Substitutions in a nanobody against Tenebrio molitor odorant-binding protein 16

The nanobody (VHH) covered a largely helical surface of odorant-binding protein 16 from the mealworm, Tenebrio molitor, together with neighbouring loop residues. All structures and binding effects described here were calculated, and only experiments could confirm them.

Target sequence: MRHLVLIVATVIASTQAVLTDKQIQQLQKHTKVCRAETGVSLELIAKARNGDFADDLKLKEHFLCVGKRFGLATESGQIDLHVLRNRVRKATASEEETDNIVSKCVVKKDTPRETFFELSKCIHVNLPDFAPGD

Starting binder sequence: QVQLVETGGGLVQAGGSLRLSCATSGFDIEYFAMGWYRQAPGKERELVASISMFGRTNYADSVKGRFTISRDNAKNTISLEMNSLKPDDTAVYYCNIVLGGGRGYDNWGQGTQVTVSS

In silico complex, binder last:
């Protein structure tokens, strides 16, 4: 337990987001498709879900692929801010908290792939109950 | 529909063994970390064993060395082999998807009762 829970205690967002059966099945579907497209290993995905985001190109492409399929990124790889904000709001207690997290986690990097990967890391740390699907 | 069905519980004397099984449907366990949780009367549900998508296991200190989690992706099942059982292991046992922070997905089966007599 202790080795699984850890260090996130320093930033706790009050949240009511609960994954649905549909969202679990969508996550499975998109993970399967995006692993086939990118060739990323299950090991790297499992590590990322536990907070260990390796600096690996296939892993970054995987997150962007999944993000596109959930509608969080456009086909060109740009973050869809309206979709993102709405989904963050489901995991926060207020509009103010939502805006703070979006502002903190949406930071432009050199490429859409890097931008989306940094978003994913930031959301994982700041909003552990975030559900990527609608 | 995601469903989780726990079996294999029962009454056993201290020092005994049990093997729990979890049949899952509505999703493919290959894509998720899976775990066993337990809840004793008046206590909160706690994660006691987990197994990652690539087979890495983790255990609560109270069960380490006595419990073994395993997964069978082809059958869509996970199992918990429990040895050297103690009265303190008495609880309802649940399987589930393990989410971030060790939390279970909020869709639980009925669980299976394990009772360890002294």
């Amino acid at each position: 337990m202790r080795h699984l829970v850890l260090i996130v205690a320093t930033v706790i967002a009050s949240t009511q987001a609960v994954l649905t059966d549909k969202q679990i099945q969508q996550l499975q579907k998109h993970t399967k498709v995006c692993r086939a497209e990118t060739g990323v290993s299950l090991e790297l995905i499992a590590k990322a879900r536990n907070g260990d985001f390796a600096d690996d190109l296939k892993l970054k492409e995987h997150f962007l692929c999944v993000g596109k399929r959930f509608g969080l990124a456009t086909e060109s790889g740009q973050i869809d801010l309206h979709v993102l904000r709405n989904r963050v709001r489901k995991a926060t207690a207020s509009e103010e908290e939502t805006d703070n997290i979006v502002s903190k986690c949406v930071v432009k990097k050199d490429t859409p792939r890097e931008t989306f990967f940094e978003l994913s890391k930031c959301i994982h740390v700041n909003l552990p109950d975030f559900a990527p699907g609608d | 529909q995601v469903q989780l069905v726990e079996t294999g519980g029962g009454l056993v004397q201290a020092g005994g063994s049990l093997r729990l099984s979890c049949a899952t449907s509505g999703f493919d366990i290959e894509y998720f970390a899976m775990g066993w949780y337990r809840q004793a009367p008046g206590k909160e549900r706690e994660l006691v064993a987990s197994i990652s998508m690539f087979g890495r296991t983790n255990y609560a200190d109270s069960v380490k060395g006595r419990f073994t989690i395993s997964r069978d992706n082809a059958k869509n099942t996970i199992s918990l082999e429990m040895n050297s059982l103690k009265p303190d292991d008495t609880a309802v046992y649940y399987c589930n998807i393990v989410l971030g922070g060790g939390r279970g997905y909020d869709n639980w089966g009925q669980g299976t009762q394990v009772t360890v007599s002294s």

Residues were numbered sequentially along each chain, without an antibody numbering scheme. In the starting model, the binder's CDR1 lay along the target helix bearing I24 and Q28, and CDR2 met the helical stretch from L42 to R49. CDR3 reached target L19, D21, I24 and D129. Each mutant was made from, and compared with, the best design so far.

Mutant 1. When L99->F was applied in CDR3, contact with the target was predicted to strengthen. The leucine had rested against target L19, whereas the phenylalanine also reached L27, suggesting that the larger ring filled this hydrophobic patch more fully. The binder repositioned, gaining backbone hydrogen bonds from G104 and D106 to target L19 and losing the bond from N107 to target D21. The substitution was kept.

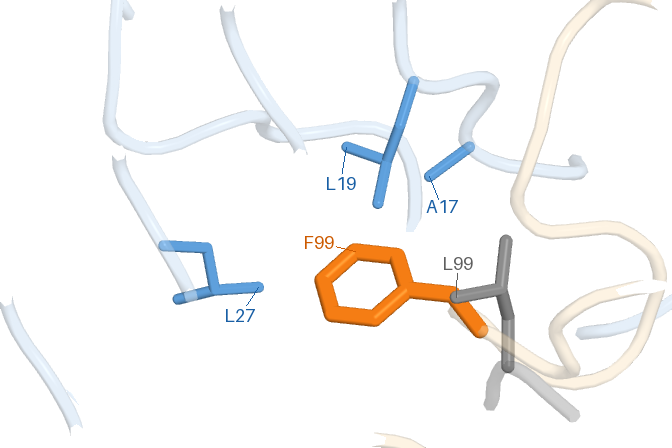
L99->F near target A17, L19 and L27, with the old side chain gray, the new one orange and target residues blue. Here and below, any dashes link polar atoms that lie close in one sampled model; a bond that most other predictions lack is treated as absent in the text.

Mutant 2. F32->S in the binder's CDR1 was expected to lower affinity sharply. The phenylalanine had lain against target I24, L27 and Q28, and with serine the binder could not be placed reliably. A small polar side chain probably could not cover this largely nonpolar face of the helix. F32 was retained.

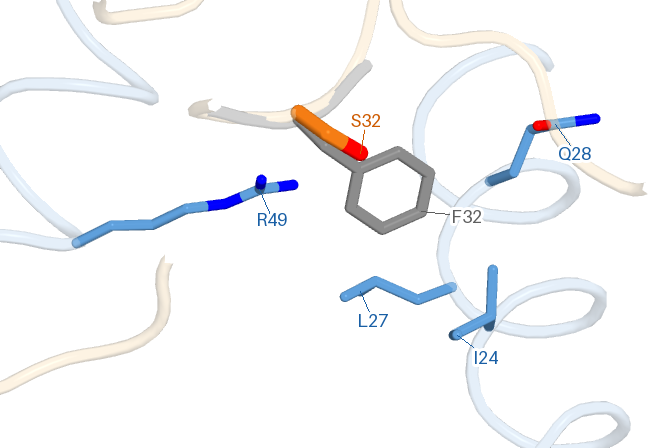
F32->S, overlaid on the earlier pose, with target I24, L27, Q28 and R49.

Mutant 3. For G104->P in CDR3, computed binding was higher. Proline preserved the glycine's backbone hydrogen bond with target L19 and added contact with V18; its ring may also have stiffened the loop. As the binder adjusted, F99 reached target R49, and R103 met target A17 and the F130 backbone, while V2 and D28 lost some packing. The proline was carried forward.

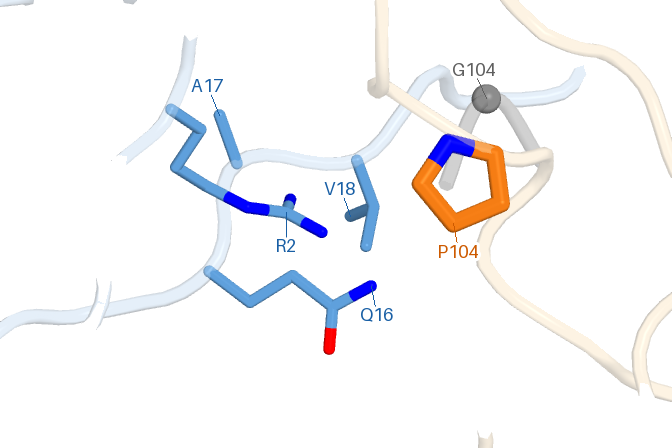
G104->P beside target R2, Q16, A17 and V18.

Mutant 4. With F99->S in CDR3, the predicted association seemed to deteriorate greatly. The ring had spanned target L19, L27 and R49, but serine only grazed L19, and binder M53 lost target I45. Together with the leucine result, this suggested that position 99 needed hydrophobic bulk. The mutant was discarded.

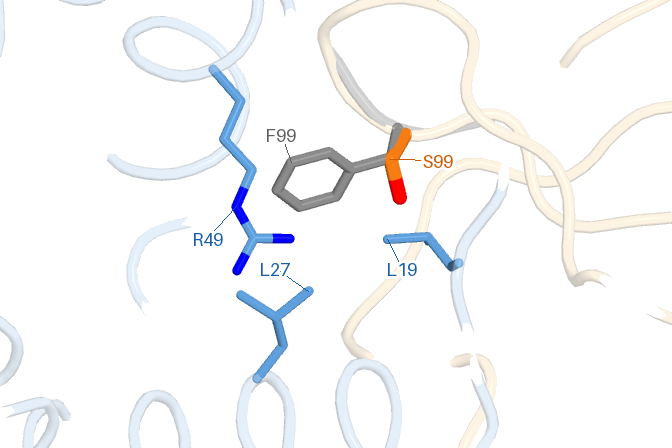
F99->S with target L19, L27 and R49.

Mutant 5. Predicted affinity for the CDR2 variant F54->K went down steeply. Phenylalanine had covered target E43 and A46, whereas lysine lay against L42 and E43 without forming a salt bridge. In the altered pose, binder F32 lost target L27 and M53 lost I45, although F99 gained contacts. A flat ring apparently suited the surface over the small A46 better than a flexible, charged chain. The lysine was not adopted.

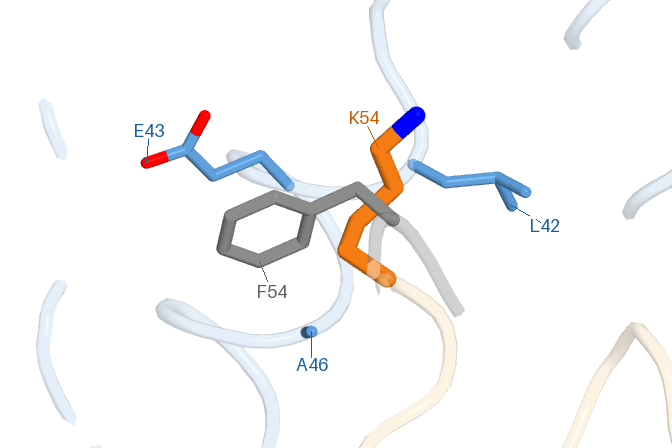
F54->K beside target L42, E43 and A46.

Mutant 6. Under F32->N in CDR1 and M53->R in CDR2, modelled binding was much worse. No dependable arrangement of the complex emerged. F32 had engaged the target's I24 helix, and M53 had nestled among target L42, I45, A46 and R49. Asparagine removed an aromatic surface, and arginine may have been repelled by R49, but their effects could not be separated. Neither was kept.

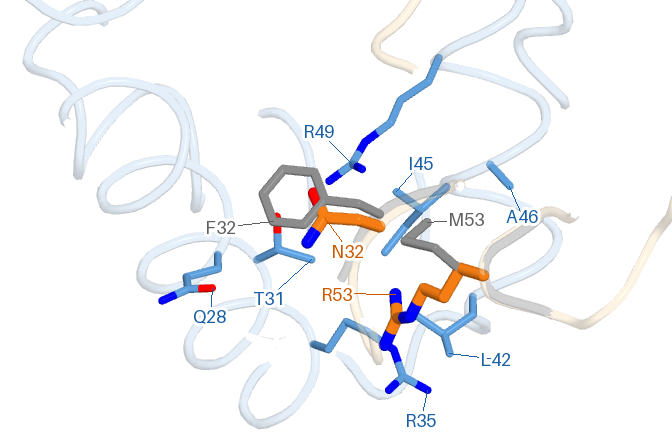
F32->N and M53->R, overlaid on the earlier pose, with target Q28, T31, R35, L42, I45, A46 and R49.

Mutant 7. When G100->Y was applied in CDR3, contact with the target was predicted to weaken substantially. Like glycine, tyrosine only brushed target R49 and N50. The binder moved, however, separating its F99 from target R49 and its P104 from V18. The loop may have needed glycine's flexibility or small size here, and G100 stayed.

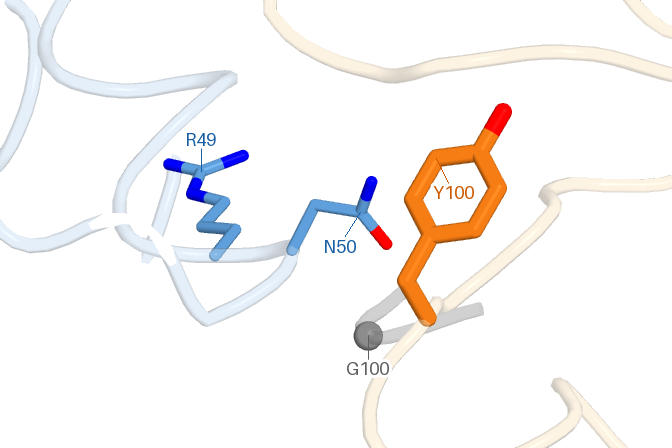
G100->Y near target R49 and N50.

Mutant 8. F99->G and Y105->E in the binder's CDR3 were together expected to lower affinity severely. The complex could no longer be modelled with confidence. Glycine removed the ring covering target L19, L27 and R49. Glutamate replaced a tyrosine that had touched target I24 and hydrogen-bonded to D21, potentially bringing like charges together. Either change could have been responsible, and both were dropped.

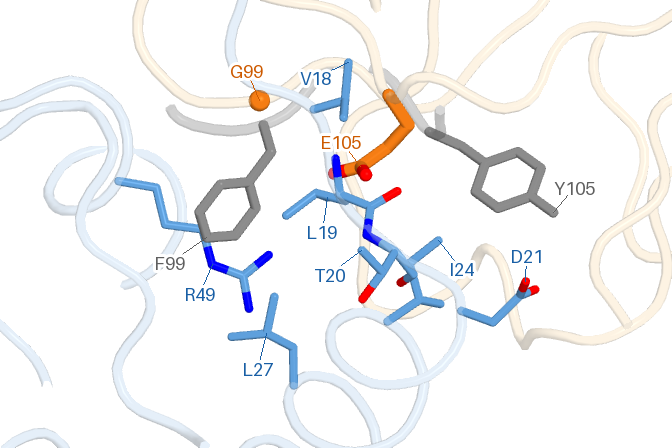
F99->G and Y105->E, overlaid on the earlier pose, with target V18, L19, T20, D21, I24, L27 and R49.

Mutant 9. For F99->Y with P104->M, both in CDR3, predicted binding was much lower. Tyrosine held target L19 and L27 but lost R49. Methionine gave up the proline's contact with target V18 while forming backbone hydrogen bonds with A17 and L19. The binder shifted, and its D106 lost the backbone bond to L19. An ill-fitting hydroxyl or a looser loop might have explained the decline. The pair was set aside.

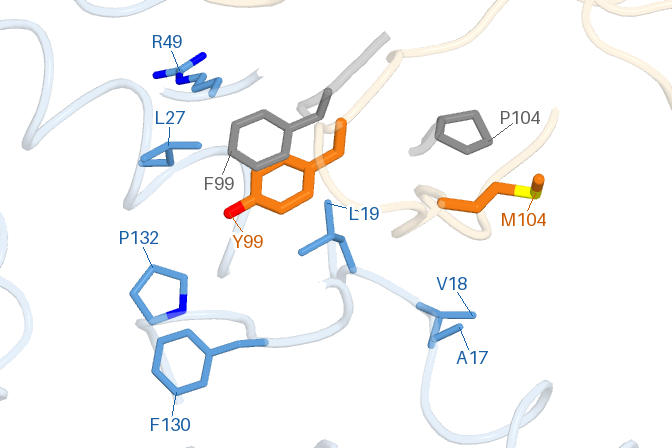
F99->Y and P104->M with target A17, V18, L19, L27, R49, F130 and P132.

Mutant 10. With F54->Y and R56->S in CDR2, the predicted association seemed to improve greatly. Tyrosine covered target E43 and A46 just as phenylalanine had, and neither arginine nor serine at position 56 made lasting contact with the target. The contacts therefore did not explain the gain, and neither substitution could be credited alone. Both entered the best design so far.

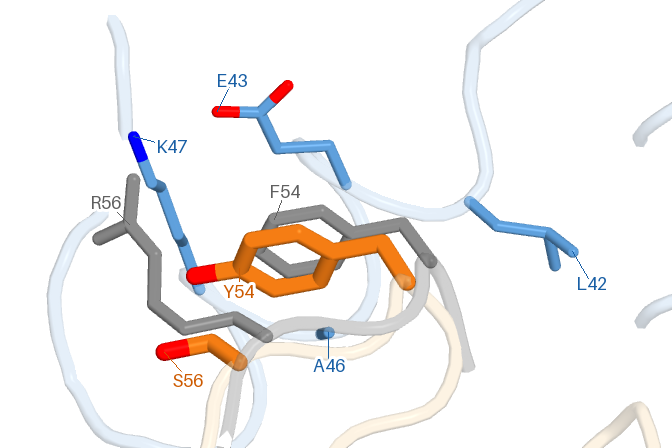
F54->Y and R56->S with target L42, E43, A46 and K47.

Mutant 11. Predicted affinity for the CDR1 variant F32->L went down. Where phenylalanine had pressed against target I24, L27 and Q28, leucine only skimmed I24, L27 and R49. New contacts through binder V2, Y31 and R103 did not compensate. Hydrophobicity alone appeared insufficient without the ring's size and shape, so F32 remained.

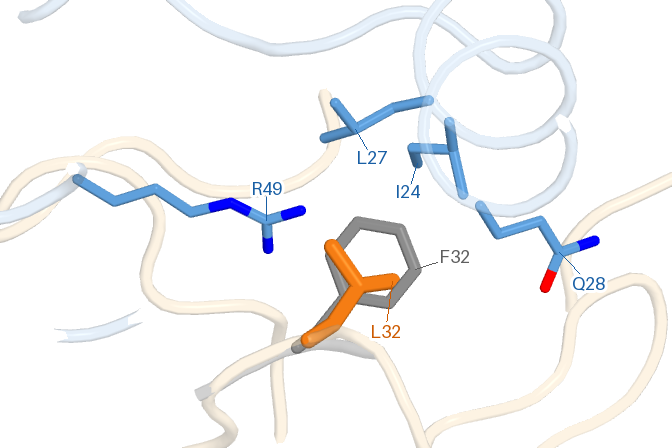
F32->L with target I24, L27, Q28 and R49.

Mutant 12. Under F27->V in CDR1, computed binding was essentially unaffected. Valine maintained the phenylalanine's contact with target I24, suggesting that a smaller hydrophobic group was enough here. With no clear gain, it was not carried forward.

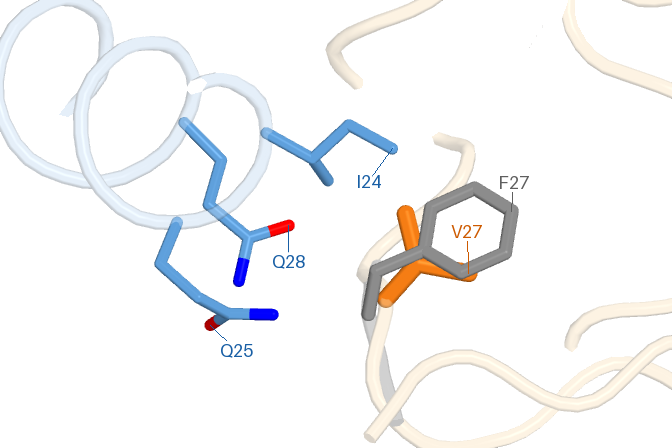
F27->V beside target I24, Q25 and Q28.

Mutant 13. When M53->E was applied in CDR2, contact with the target was predicted to persist at about the same strength. Glutamate gave up the methionine's packing against target L42 and I45, but kept A46 and formed a salt bridge with R49. The backbone of binder G101 also gained a hydrogen bond to target N50. Polar interactions seemingly offset the lost hydrophobic contact, and M53 was left in place.

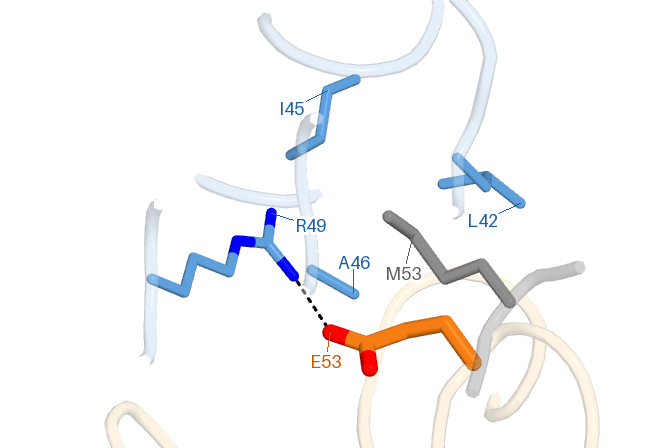
M53->E with target L42, I45, A46 and R49.

Mutant 14. F32->G in CDR1 and G101->A in CDR3 were expected to lower the binder's affinity markedly. Position 32 lost all steady contact, while the alanine lightly touched target T10 where glycine had been free. The repositioned binder gained a salt bridge from D28 to target K32, but V2 and I97 left target I24 and M53 left I45. Earlier results made the missing ring a likely cause, although the alanine was never tested alone. Neither was retained.

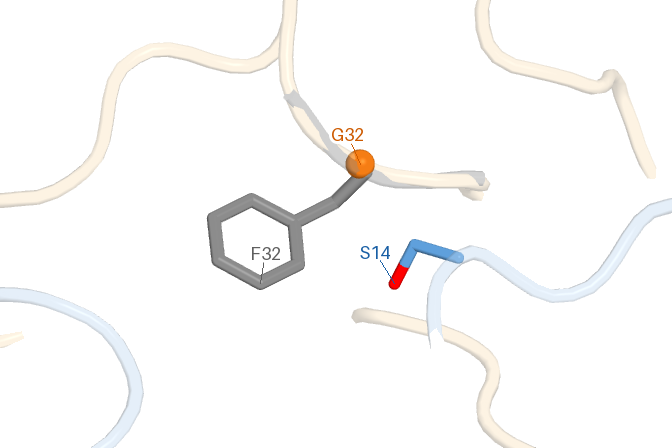
F32->G near target S14, with the earlier binder overlaid on the new pose.

Mutant 15. For F27->M in CDR1, predicted binding was roughly steady. Methionine made only glancing contact with target I24 and Q28, in place of the ring's packing against I24, while binder I97 gained target L19. As with valine, the ring appeared dispensable, but the best design so far was unchanged.

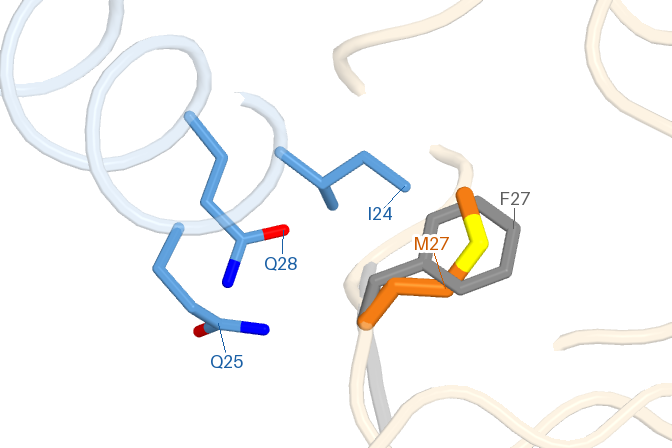
F27->M beside target I24, Q25 and Q28.

Mutant 16. With D28->Y in CDR1, the predicted association seemed to hold. Both residues hydrogen-bonded to target Q28 through their backbone, which probably explained why so different a side chain mattered so little. The aspartate was kept.

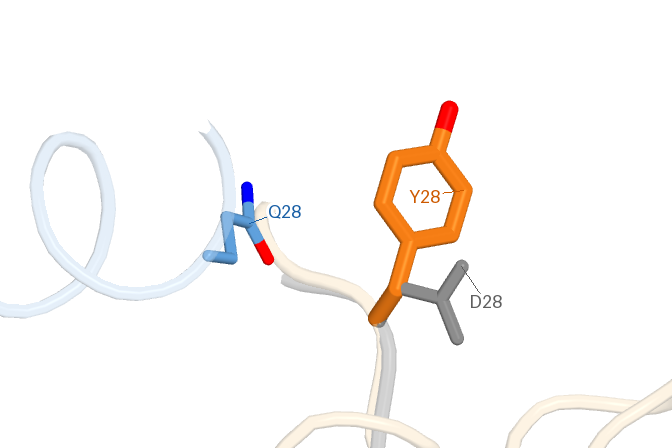
D28->Y beside target Q28.

Mutant 17. Predicted affinity for the variant combining D28->Y and F32->L in CDR1 went far down. Tyrosine kept the backbone bond to target Q28 and also leaned against it, while leucine again traded the ring's close packing for marginal contact. Binder Y31 and Y54 gained target L42, but D106 approached the like charge of target D21. The loss exceeded that from F32->L alone, suggesting that a substitution neutral by itself could be costly in a weakened interface. The pair was rejected.

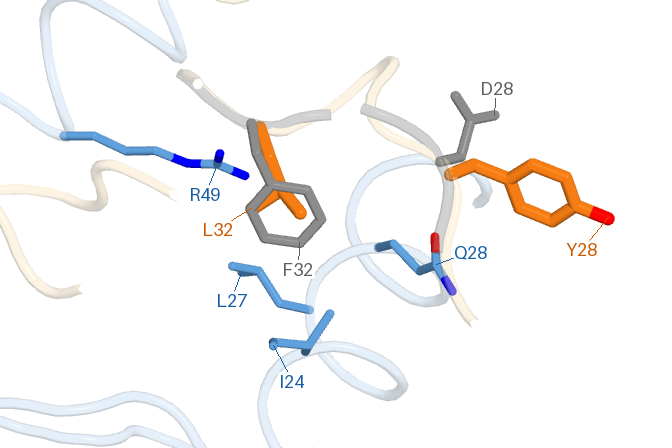
D28->Y and F32->L with target I24, L27, Q28 and R49.

The best design overall was mutant 10, carrying L99->F, G104->P, F54->Y and R56->S. Its interface was modelled with confidence, and it was predicted to bind far better than the starting nanobody.

Final binder sequence: QVQLVETGGGLVQAGGSLRLSCATSGFDIEYFAMGWYRQAPGKERELVASISMYGSTNYADSVKGRFTISRDNAKNTISLEMNSLKPDDTAVYYCNIVFGGGRPYDNWGQGTQVTVSS

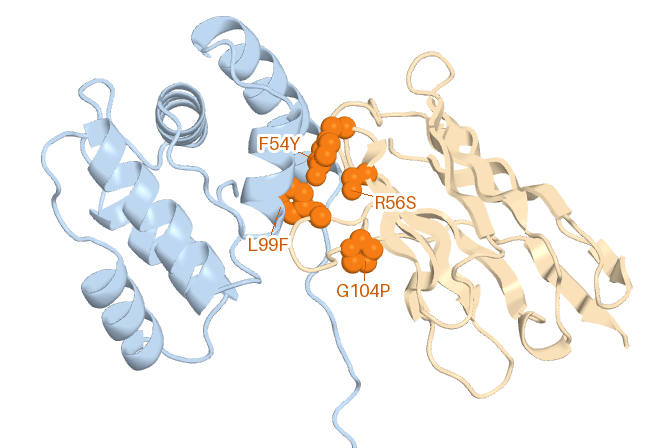
The final complex, with the target pale blue, the binder pale orange and side chains that differ from the start as orange spheres.

The predictions favored phenylalanine at binder positions 32 and 99, covering target L19, I24, L27 and Q28, and an aromatic residue at 54 over target E43 and A46, best as tyrosine paired with S56. They also favored glycine at 100 and proline at 104, beside the backbone bonds to target L19. Binder Y31 and Y105 contacted the target's I24 helix in both the starting and final models, but neither was varied alone. Position 53 accepted hydrophobic packing or a salt bridge to target R49, position 27 accepted other hydrophobic residues, and position 28 tolerated tyrosine while F32 was present. The changes to avoid, by these predictions, were smaller or polar residues at 32 and 99, lysine at 54 and a bulky ring at 100.